Substitutions in an antibody Fv modelled against a Bacillaceae RNA polymerase sigma-70 domain-containing protein

Target sequence: MQSLNYEDQALWARWKEWKDPAAGDDLMRRYMPLVTYHVGRISIGLPKSVHKEDLISLGMLGLYDALEKFDPGRDLKFDTYASFRIRGAIIDGLRKEDWLPRTSREKKKK

Starting Fv, with each chain numbered sequentially: VH: EVQLVQSGAEVKKPGESLRISCKGSGYTFTKYVISWVRQMPGKGLEWMGRISPKNSNTNYSPSFQGHVTLSADKSISTAYLQWSSLKASDTAIYYCARELDPYDDVLGSWGQGTLVTVSS VL: DIQMTQSPSSLSASVGDRVTITCRASQSVFRKLNWYQQKPGKAPKLLIYAADNLQSGVPSRFSGRLSGTDFTLTISSLQPEDFATYYCQQILSLPDTFGQGTKVEIK

The two are predicted to dock like this:
């Protein structure tokens, strides 16, 4: 990321090179607002029966996956990459829940 | 071409109700969130809230929560901003704006604005 | 709420000048920052989205950059039609918030 400060660069080095679990936790915490952003944007278009906590959990899985797979040496902005992974994880989780969960079956009964 | 056409200027007294409109055209109305932005005379822009026309879900700025109501009628591709009891401090220009892309909360298209004047 | 502090509040410049407007977020907003131009009596117009992406139809003399929580809008060679008020907007966290505006006036 061209806009990353030195603190972020050090966290990424600890995470990717040293596999430091504390650096991973710090990165998750630093980028958690991005999860909240995507949850908020997606949730406005969903039925109120879909709980934001479930969407946040799905988004956090997507963010963690992005942290594991992102190559900081590439010319790709992490917040852009993470956004795709977060959104994808949320949408995939919604698709599985809507297809199989009680909510989908309850809508059909009407 | 995306267009947002707002209702005309309003002159009201404190305590009166008002509903102003924002009609969208040139796109699928239910796919995009509409935001409302206030600009008081000589002041900057203030985000008031947003509405999804698909299901009428809303988010309000805390500054406007309980004072205004956002709604939409998707059958006529129109979003509304409504007051049940206007205050003199509601005197402002009100803009509606559509997001640029469905997953991007960027205000890419703007209505022309509706001047609301509230005075004794 | 995330506060957006613009500087300067106003500036005077001549045609051809390089103009830089700064917007500082009270906390990280990543790239979730937009720039708008508003001329007197007109609706705002989107110039830049996601910190540095130029909106279609906007002249290339406009550019955006970011460093941490500091965002800049630069007009490389000011034109007569660029005298306006400019606003930044963060969209990371609700409520969305705008900077207070920077008025660019003719010198």
């Amino acid at each position: 990321m061209q806009s990353l400060n030195y603190e972020d660069q050090a966290l990424w080095a600890r995470w990717k090179e040293w596999k430091d679990p504390a650096a991973g936790d710090d990165l998750m915490r630093r980028y958690m607002p991005l999860v909240t952003y995507h949850v908020g944007r997606i949730s406005i278009g969903l039925p109120k029966s879909v709980h934001k906590e479930d969407l946040i959990s799905l988004g956090m899985l997507g963010l963690y996956d992005a942290l594991e797979k992102f190559d900081p040496g590439r010319d790709l902005k992490f917040d852009t990459y993470a956004s795709f992974r977060i959104r994808g994880a949320i949408i995939d989780g919604l698709r599985k829940e809507d297809w199989l969960p009680r909510t989908s079956r309850e809508k059909k009964k009407k | 071409e995306v267009q947002l056409v707002q209702s005309g200027a309003e002159v009201k007294k404190p305590g009166e109700s008002l509903r102003i409109s924002c009609k969208g055209s040139g796109y699928t109305f239910t796919k995009y969130v509409i935001s409302w932005v206030r600009q008081m005379p000589g002041k900057g822009l203030e985000w008031m809230g947003r509405i999804s026309p698909k299901n009428s879900n809303t988010n309000y700025s805390p500054s406007f929560q309980g004072h205004v109501t956002l709604s939409a009628d998707k059958s006529i591709s129109t979003a509304y901003l409504q007051w049940s009891s206007l205050k003199a401090s509601d005197t402002a220009i009100y803009y509606c704006a559509r997001e640029l892309d469905p997953y991007d909360d960027v205000l890419g298209s703007w209505g022309q604005g509706t001047l609301v004047t509230v005075s004794s | 709420d995330i506060q957006m502090t613009q500087s300067p509040s106003s500036l005077s410049a001549s045609v051809g000048d390089r103009v830089t407007i700064t917007c500082r977020a009270s906390q990280s907003v990543f790239r979730k920052l937009n720039w708008y131009q508003q001329k007197p009596g007109k609706a705002p117009k989107l110039l830049i989205y996601a910190a540095d992406n130029l909106q279609s139809g906007v002249p290339s003399r406009f550019s955006g950059r970011l460093s941490g929580t500091d965002f800049t809008l630069t007009i490389s060679s000011l034109q007569p039609e660029d005298f306006a008020t400019y606003y930044c907007q963060q969209i990371l966290s609700l409520p969305d918030t705008f900077g207070q505006g920077t008025k660019v006036e003719i010198k």

All structures and binding outcomes here were predicted rather than measured, and they may be mistaken.

1. Heavy-chain p.Asn57Leu + p.Glu99Asp + light-chain p.Arg31Tyr came out far behind the baseline, at this point the starting Fv, in the prediction. The variant could not be placed reliably on the target, so its contacts were unknown. In the baseline, heavy-chain Asn57 in CDR-H2 had hydrogen-bonded to the backbone of target Ile44 and Leu46, which a leucine side chain cannot do. Heavy-chain Glu99 had made no lasting contact, while light-chain Arg31 had rested against target Lys77 and Asp79. Losing the asparagine's bonds was a plausible cost, but no single substitution could be blamed, and none was kept.

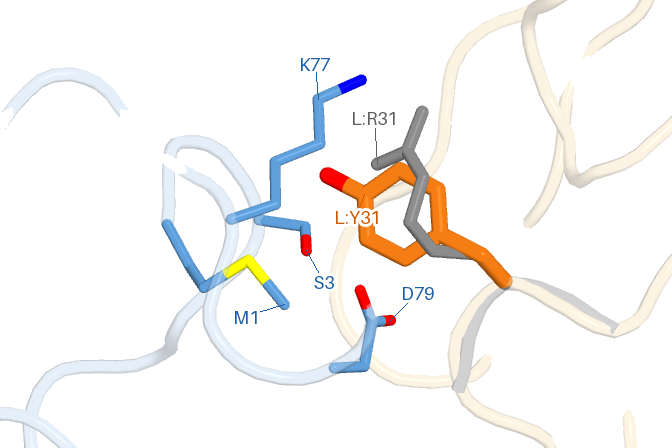
Light-chain p.Arg31Tyr, laid onto the earlier design's pose near target Lys77 and Asp79, with the old side chain gray, the new one orange and target residues blue. Each close-up shows one of several predicted models, with close polar atoms joined by dashes; the text goes by what most predictions agree on, which may be fewer bonds.

2. Heavy-chain p.Arg50Tyr + p.Asn55Tyr + p.Pro102Trp came out far ahead in the prediction and became the baseline. In CDR-H2, Tyr50 kept the arginine's contact with target Ile44 but gave up its hydrogen bond to the backbone of target Gly40. Tyr55 exchanged the asparagine's bonds to the backbone of target Ile44 and Gly45 for packing along Gly45, Leu46 and Pro47. In CDR-H3, where the proline had made no steady contact, Trp102 reached target Ile42 and Ile91, while heavy-chain Tyr103 left Ile42. Heavy-chain Ser52 also gained a hydrogen bond to the target's Ile44 backbone, and heavy-chain Asp104 bonded to target Tyr37 and Arg41. Covering nonpolar surface with aromatic rings probably helped, although the credit belonged to the substitutions as a group.

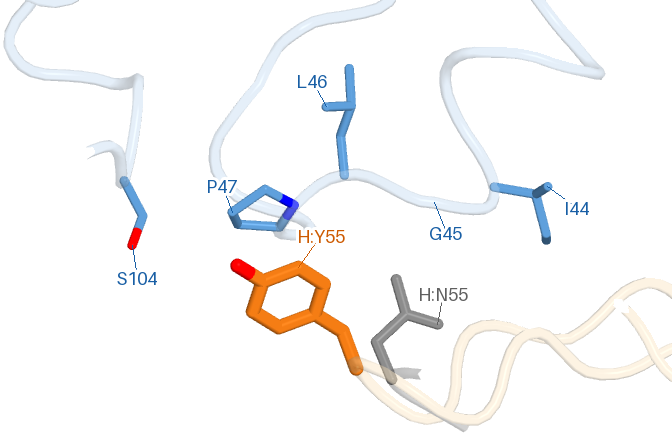
Heavy-chain p.Asn55Tyr beside target Ile44, Gly45, Leu46 and Pro47.

3. Light-chain p.Phe30Met was predicted to be about level with the baseline and was not adopted. This CDR-L1 methionine covered target Tyr31, Pro33 and Leu34 as the phenylalanine had, but no longer reached Asp79. Light-chain Arg31 lost its backbone hydrogen bond to target Asp79, while light-chain Asp52 gained a salt bridge with target Lys77. A flexible hydrophobic side chain thus seemed an adequate replacement for the ring on this helical patch.

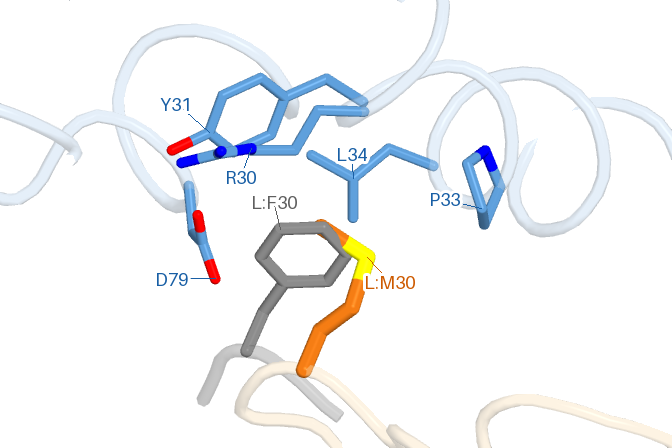
Light-chain p.Phe30Met with target Tyr31, Pro33, Leu34 and Asp79.

4. With heavy-chain p.Tyr50Gly, the variant fell behind in the prediction, so the tyrosine stayed. Glycine had no side chain to lay against target Ile44, although heavy-chain Val33 now made contact there. Backbone hydrogen bonds also disappeared from heavy-chain Asp104 and Asp105 and from light-chain Arg31, to target Arg41, Tyr37 and Asp79 respectively. The tyrosine's bulk appeared both to cover the isoleucine and to steady the wider interface.

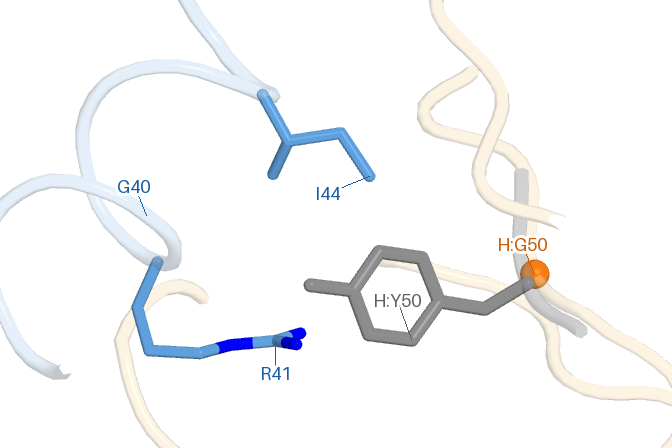
Heavy-chain p.Tyr50Gly near target Gly40, Arg41 and Ile44.

5. Light-chain p.Arg31Ser came out ahead in the prediction and was carried forward. The arginine in CDR-L1 had put a positive charge close to target Lys77. Serine removed that charge, still touched the lysine, kept the backbone hydrogen bond to target Asp79 and added a side-chain bond to it. Light-chain Asp52 also formed its salt bridge with target Lys77, though that had occurred without benefit in variant 3. Relief of repulsion and a well-placed hydroxyl were therefore the likelier explanations.

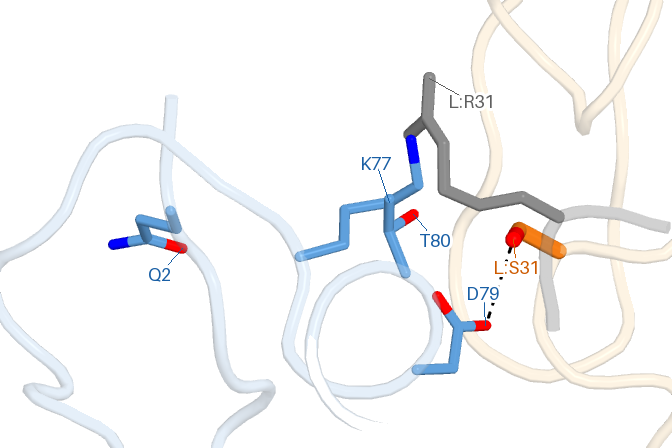
Light-chain p.Arg31Ser beside target Lys77, Asp79 and Thr80.

6. The prediction for light-chain p.Ile91Trp was essentially unchanged, and the isoleucine was retained. It had only grazed target Tyr37 from CDR-L3, whereas tryptophan lay against that ring. Heavy-chain Tyr50 and Trp102 gained contacts with target Arg41, and the backbone of heavy-chain Tyr103 bonded to target Tyr37. However, light-chain Lys32 and Leu92 lost their packing against the same tyrosine, and heavy-chain Asp104 lost its hydrogen bond to it. The larger residue seemed mainly to redistribute contacts around an already well-attended site.

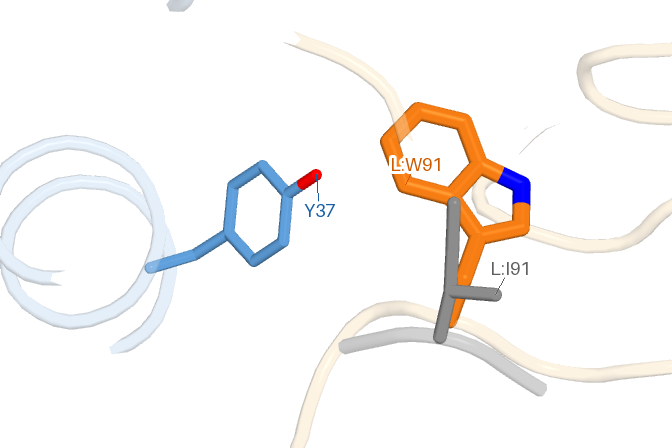
Light-chain p.Ile91Trp next to target Tyr37.

7. Heavy-chain p.Ser52Arg finished far behind in the prediction and was discarded. The serine had sat against target Ile44 and hydrogen-bonded to its backbone, but the variant yielded no dependable model of the complex. A long side chain probably could not fit where CDR-H2 approached the end of the target helix so closely, and its positive charge may also have been unwelcome near target Arg41.

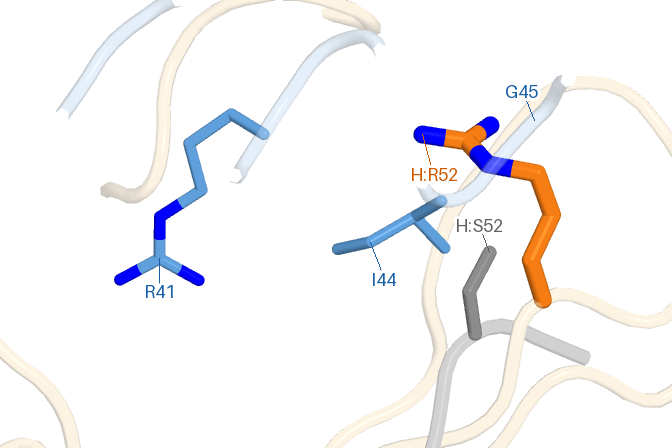
Heavy-chain p.Ser52Arg with target Arg41, Ile44 and Gly45.

8. Heavy-chain p.Val33Ser + p.Asp105Thr + light-chain p.Phe30Leu also came out far behind in the prediction, leaving the baseline in place. Heavy-chain Val33 in CDR-H1 had brushed target Arg41 and Ile44, and serine brushed only the latter. Heavy-chain Thr105 leaned on target Arg41 but lacked the aspartate's backbone bond to target Tyr37. Light-chain Leu30 kept target Tyr31, Leu34 and Asp79 while losing Pro33. At target Arg41, heavy-chain Tyr50 gained a hydrogen bond and heavy-chain Asp104 lost its backbone bond. Thinner nonpolar coverage and a less well anchored CDR-H3 could both have contributed, but their effects were not separable.

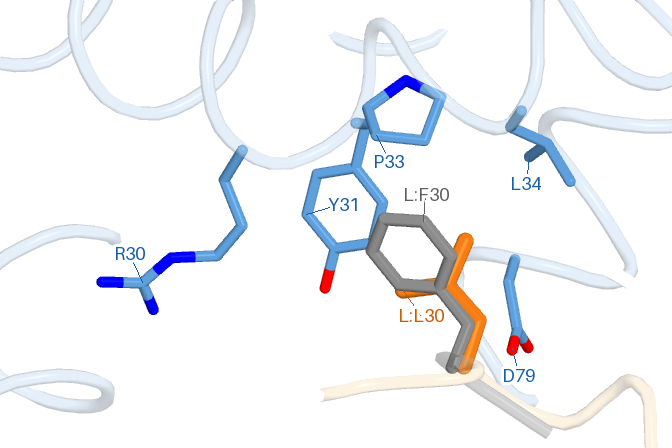
Light-chain p.Phe30Leu beside target Tyr31, Pro33, Leu34 and Asp79.

9. Light-chain p.Lys32Arg moved ahead in the prediction and became the new baseline. Both side chains lay against target Tyr37 from CDR-L1. Heavy-chain Val33 and Tyr50 now packed against target Arg41, heavy-chain Asp104 exchanged its hydrogen bond to target Tyr37 for packing, and light-chain Leu92 left that ring. With the charge unchanged, arginine's flat guanidinium group may have suited the aromatic surface better than lysine's amine, although the contacts did not establish this.

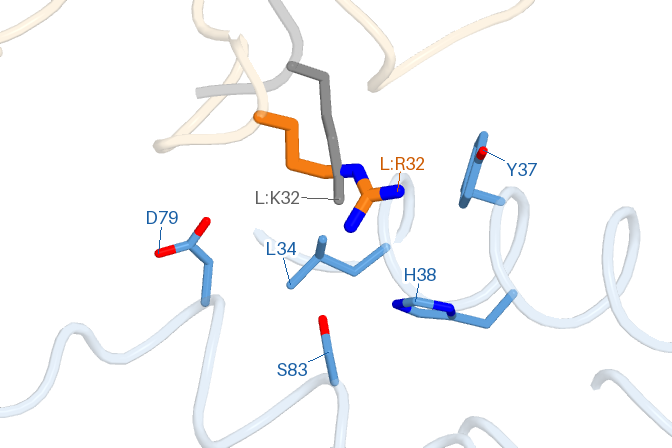
Light-chain p.Lys32Arg among target Leu34, Tyr37, His38, Asp79 and Ser83.

10. Light-chain p.Ser93Asp came out behind in the prediction and was dropped. Neither residue at this CDR-L3 position made a stable contact with the target, and no contacts changed elsewhere. The interface therefore offered no explanation, although an added charge might have affected the loop itself.

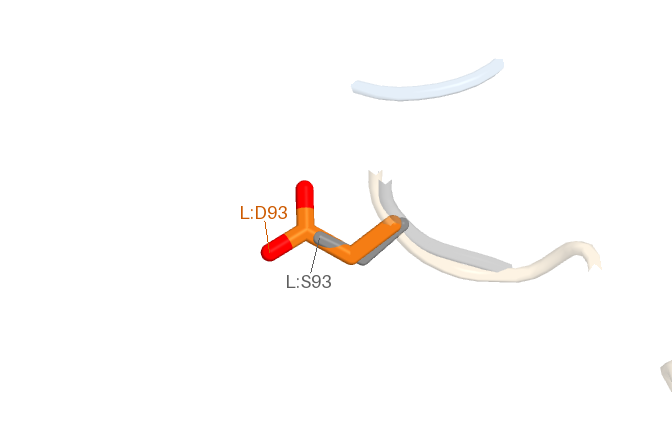
Light-chain p.Ser93Asp, with no target residue close enough to be drawn.

11. Heavy-chain p.Lys31Thr left the prediction about where it was, and the baseline was kept. Lysine and threonine alike lacked a lasting contact with the target, so this CDR-H1 position seemed to depend little on either length or charge.

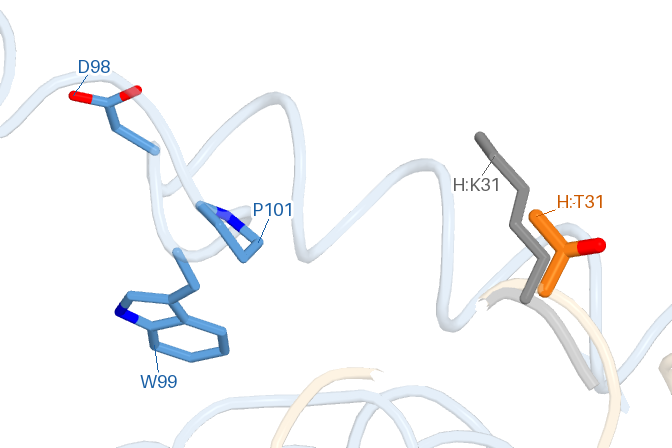
Heavy-chain p.Lys31Thr with target Asp98, Trp99 and Pro101.

12. The prediction put heavy-chain p.Tyr32Leu + p.Ser52Tyr + p.Leu100Ser far behind, and the set was rejected. Heavy-chain positions 32 and 100 had no steady target contact before or after. Heavy-chain Tyr52 lay against target Ile44 and Gly45 but lost the serine's backbone-directed hydrogen bond, and the Fv shifted on the target. Heavy-chain Val33 and Tyr50 left target Arg41, and heavy-chain Asn57 lost its bond to target Leu46, despite new contacts with target Tyr37 from both chains. As in variant 7, a bulky residue at heavy-chain position 52 may have been obstructive, but the accompanying substitutions could also have mattered.

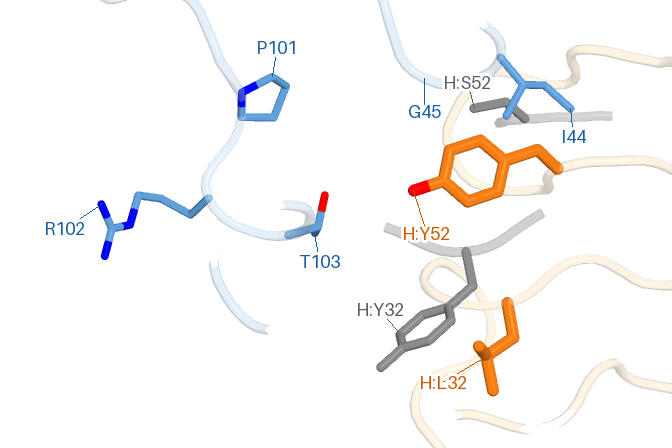
Heavy-chain p.Tyr32Leu + p.Ser52Tyr with target Ile44, Gly45, Pro101, Arg102 and Thr103.

13. Light-chain p.Asn53Lys came out roughly even with the baseline in the prediction and was not taken further. The asparagine in CDR-L2 had only skimmed target Lys77, and the lysine brought a like charge near it. Any repulsion was apparently minor, perhaps because a flexible side chain at the rim could turn toward solvent.

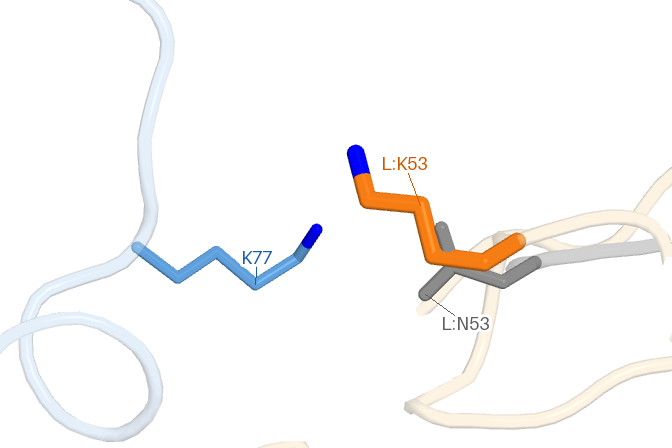
Light-chain p.Asn53Lys near target Lys77.

14. Heavy-chain p.Tyr55His + p.Tyr103Ile + p.Asp105Glu ended behind in the prediction, and none was retained. Heavy-chain His55 still covered target Leu46 and Pro47, lost Gly45 and made a backbone hydrogen bond to Lys48. In CDR-H3, Ile103 kept the contact with target Arg87 and added a backbone bond to target Arg41, while Glu105 preserved the backbone bond to target Tyr37. Heavy-chain Asp104 and light-chain Arg32 gained hydrogen bonds to target Tyr37 and Ser83 respectively. However, heavy-chain Val33 and Tyr50 parted from target Arg41, and heavy-chain Trp102 from target Ile42. The new polar contacts apparently did not repay the lost packing, whichever substitution was responsible.

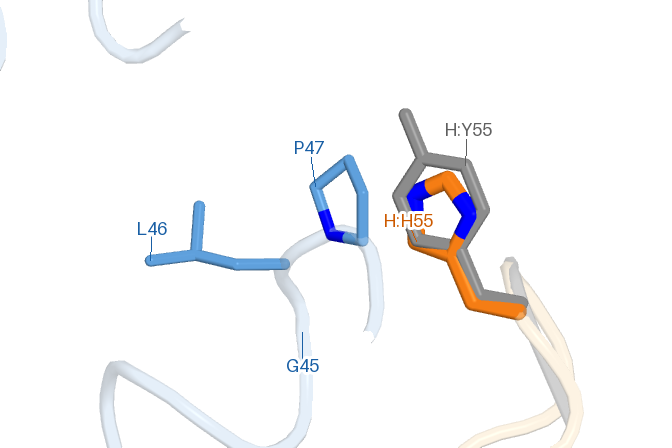
Heavy-chain p.Tyr55His beside target Gly45, Leu46 and Pro47.

15. Heavy-chain p.Leu100Gly came out far behind in the prediction and was set aside. Neither residue made a steady target contact, yet heavy-chain Val33, Asn57 and Trp102 lost their packing against target Arg41, Lys48 and Ile42 respectively. Heavy-chain Asn59 gained contact with target Ile44, and heavy-chain Asp105 engaged target Tyr37 more fully. The leucine probably supported the shape of CDR-H3, which a flexible glycine would loosen. That reading also fitted variant 12, which had included serine here.

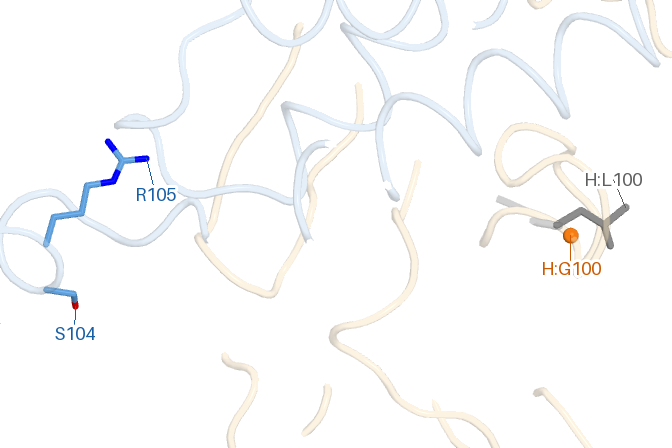
Heavy-chain p.Leu100Gly with target Ser104 and Arg105.

16. With light-chain p.Ser31Lys, the variant dropped far behind in the prediction, and serine was kept. The lysine touched target Lys77 and Asp79, but lost the hydrogen bonds to the aspartate and restored a positive charge beside Lys77. Light-chain Arg32 gained a bond to target Ser83, while heavy-chain Asn57 and Asp104 lost packing against target Lys48 and Tyr37 respectively. Together with variant 5, this suggested that the site preferred a small, neutral hydrogen-bonding residue to a long basic one.

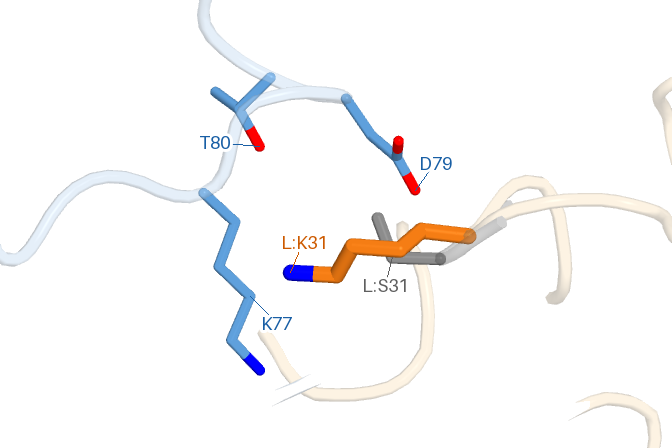
Light-chain p.Ser31Lys beside target Lys77, Asp79 and Thr80.

The best design overall was variant 9, which carried heavy-chain p.Arg50Tyr + p.Asn55Tyr + p.Pro102Trp + light-chain p.Arg31Ser + p.Lys32Arg. It came out far ahead of the starting Fv in the prediction, with a confidently modelled interface.

Final Fv: VH: EVQLVQSGAEVKKPGESLRISCKGSGYTFTKYVISWVRQMPGKGLEWMGYISPKYSNTNYSPSFQGHVTLSADKSISTAYLQWSSLKASDTAIYYCARELDWYDDVLGSWGQGTLVTVSS VL: DIQMTQSPSSLSASVGDRVTITCRASQSVFSRLNWYQQKPGKAPKLLIYAADNLQSGVPSRFSGRLSGTDFTLTISSLQPEDFATYYCQQILSLPDTFGQGTKVEIK

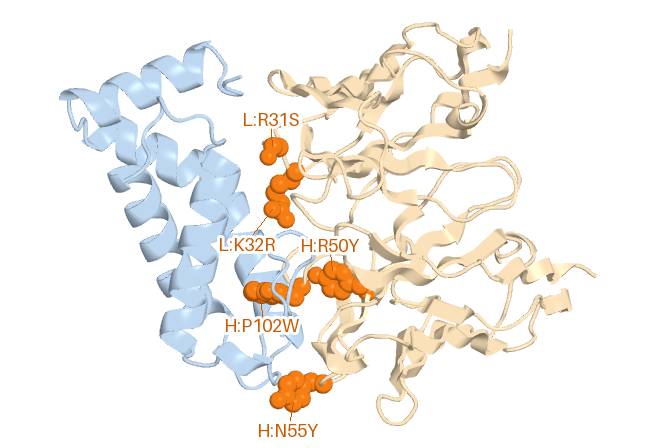
The whole final complex, with the target pale blue, the binder pale orange and the side chains that differ from the start shown as orange spheres.

The predictions favored a heavy chain that enclosed the target helix from Tyr37 to Gly45 and the loop after it. Aromatic residues served well as a set: heavy-chain Tyr50 against target Arg41 and Ile44, Tyr55 along target Gly45 to Pro47, and Trp102 against target Ile42 and Ile91. Alongside them, the small polar heavy-chain Ser52 and Asn57 bonded to the target backbone. In the final model, heavy-chain Glu99 formed a salt bridge with target Arg41, Tyr103 met target Arg87, and the CDR-H3 backbone bonded to target Tyr37 and Arg41.

On the light chain, the predictions favored phenylalanine or methionine at position 30 over the patch around target Tyr31 and Leu34, serine at 31 to bond with target Asp79, and arginine at 32 against target Tyr37. Light-chain Asp52 supplied an acidic partner for target Lys77. The changes they disfavored were a long basic side chain or an aspartate at light-chain positions 31 and 93 respectively, bulk at heavy-chain position 52, and glycine in place of heavy-chain Tyr50 or Leu100, even though that leucine made no steady contact with the target.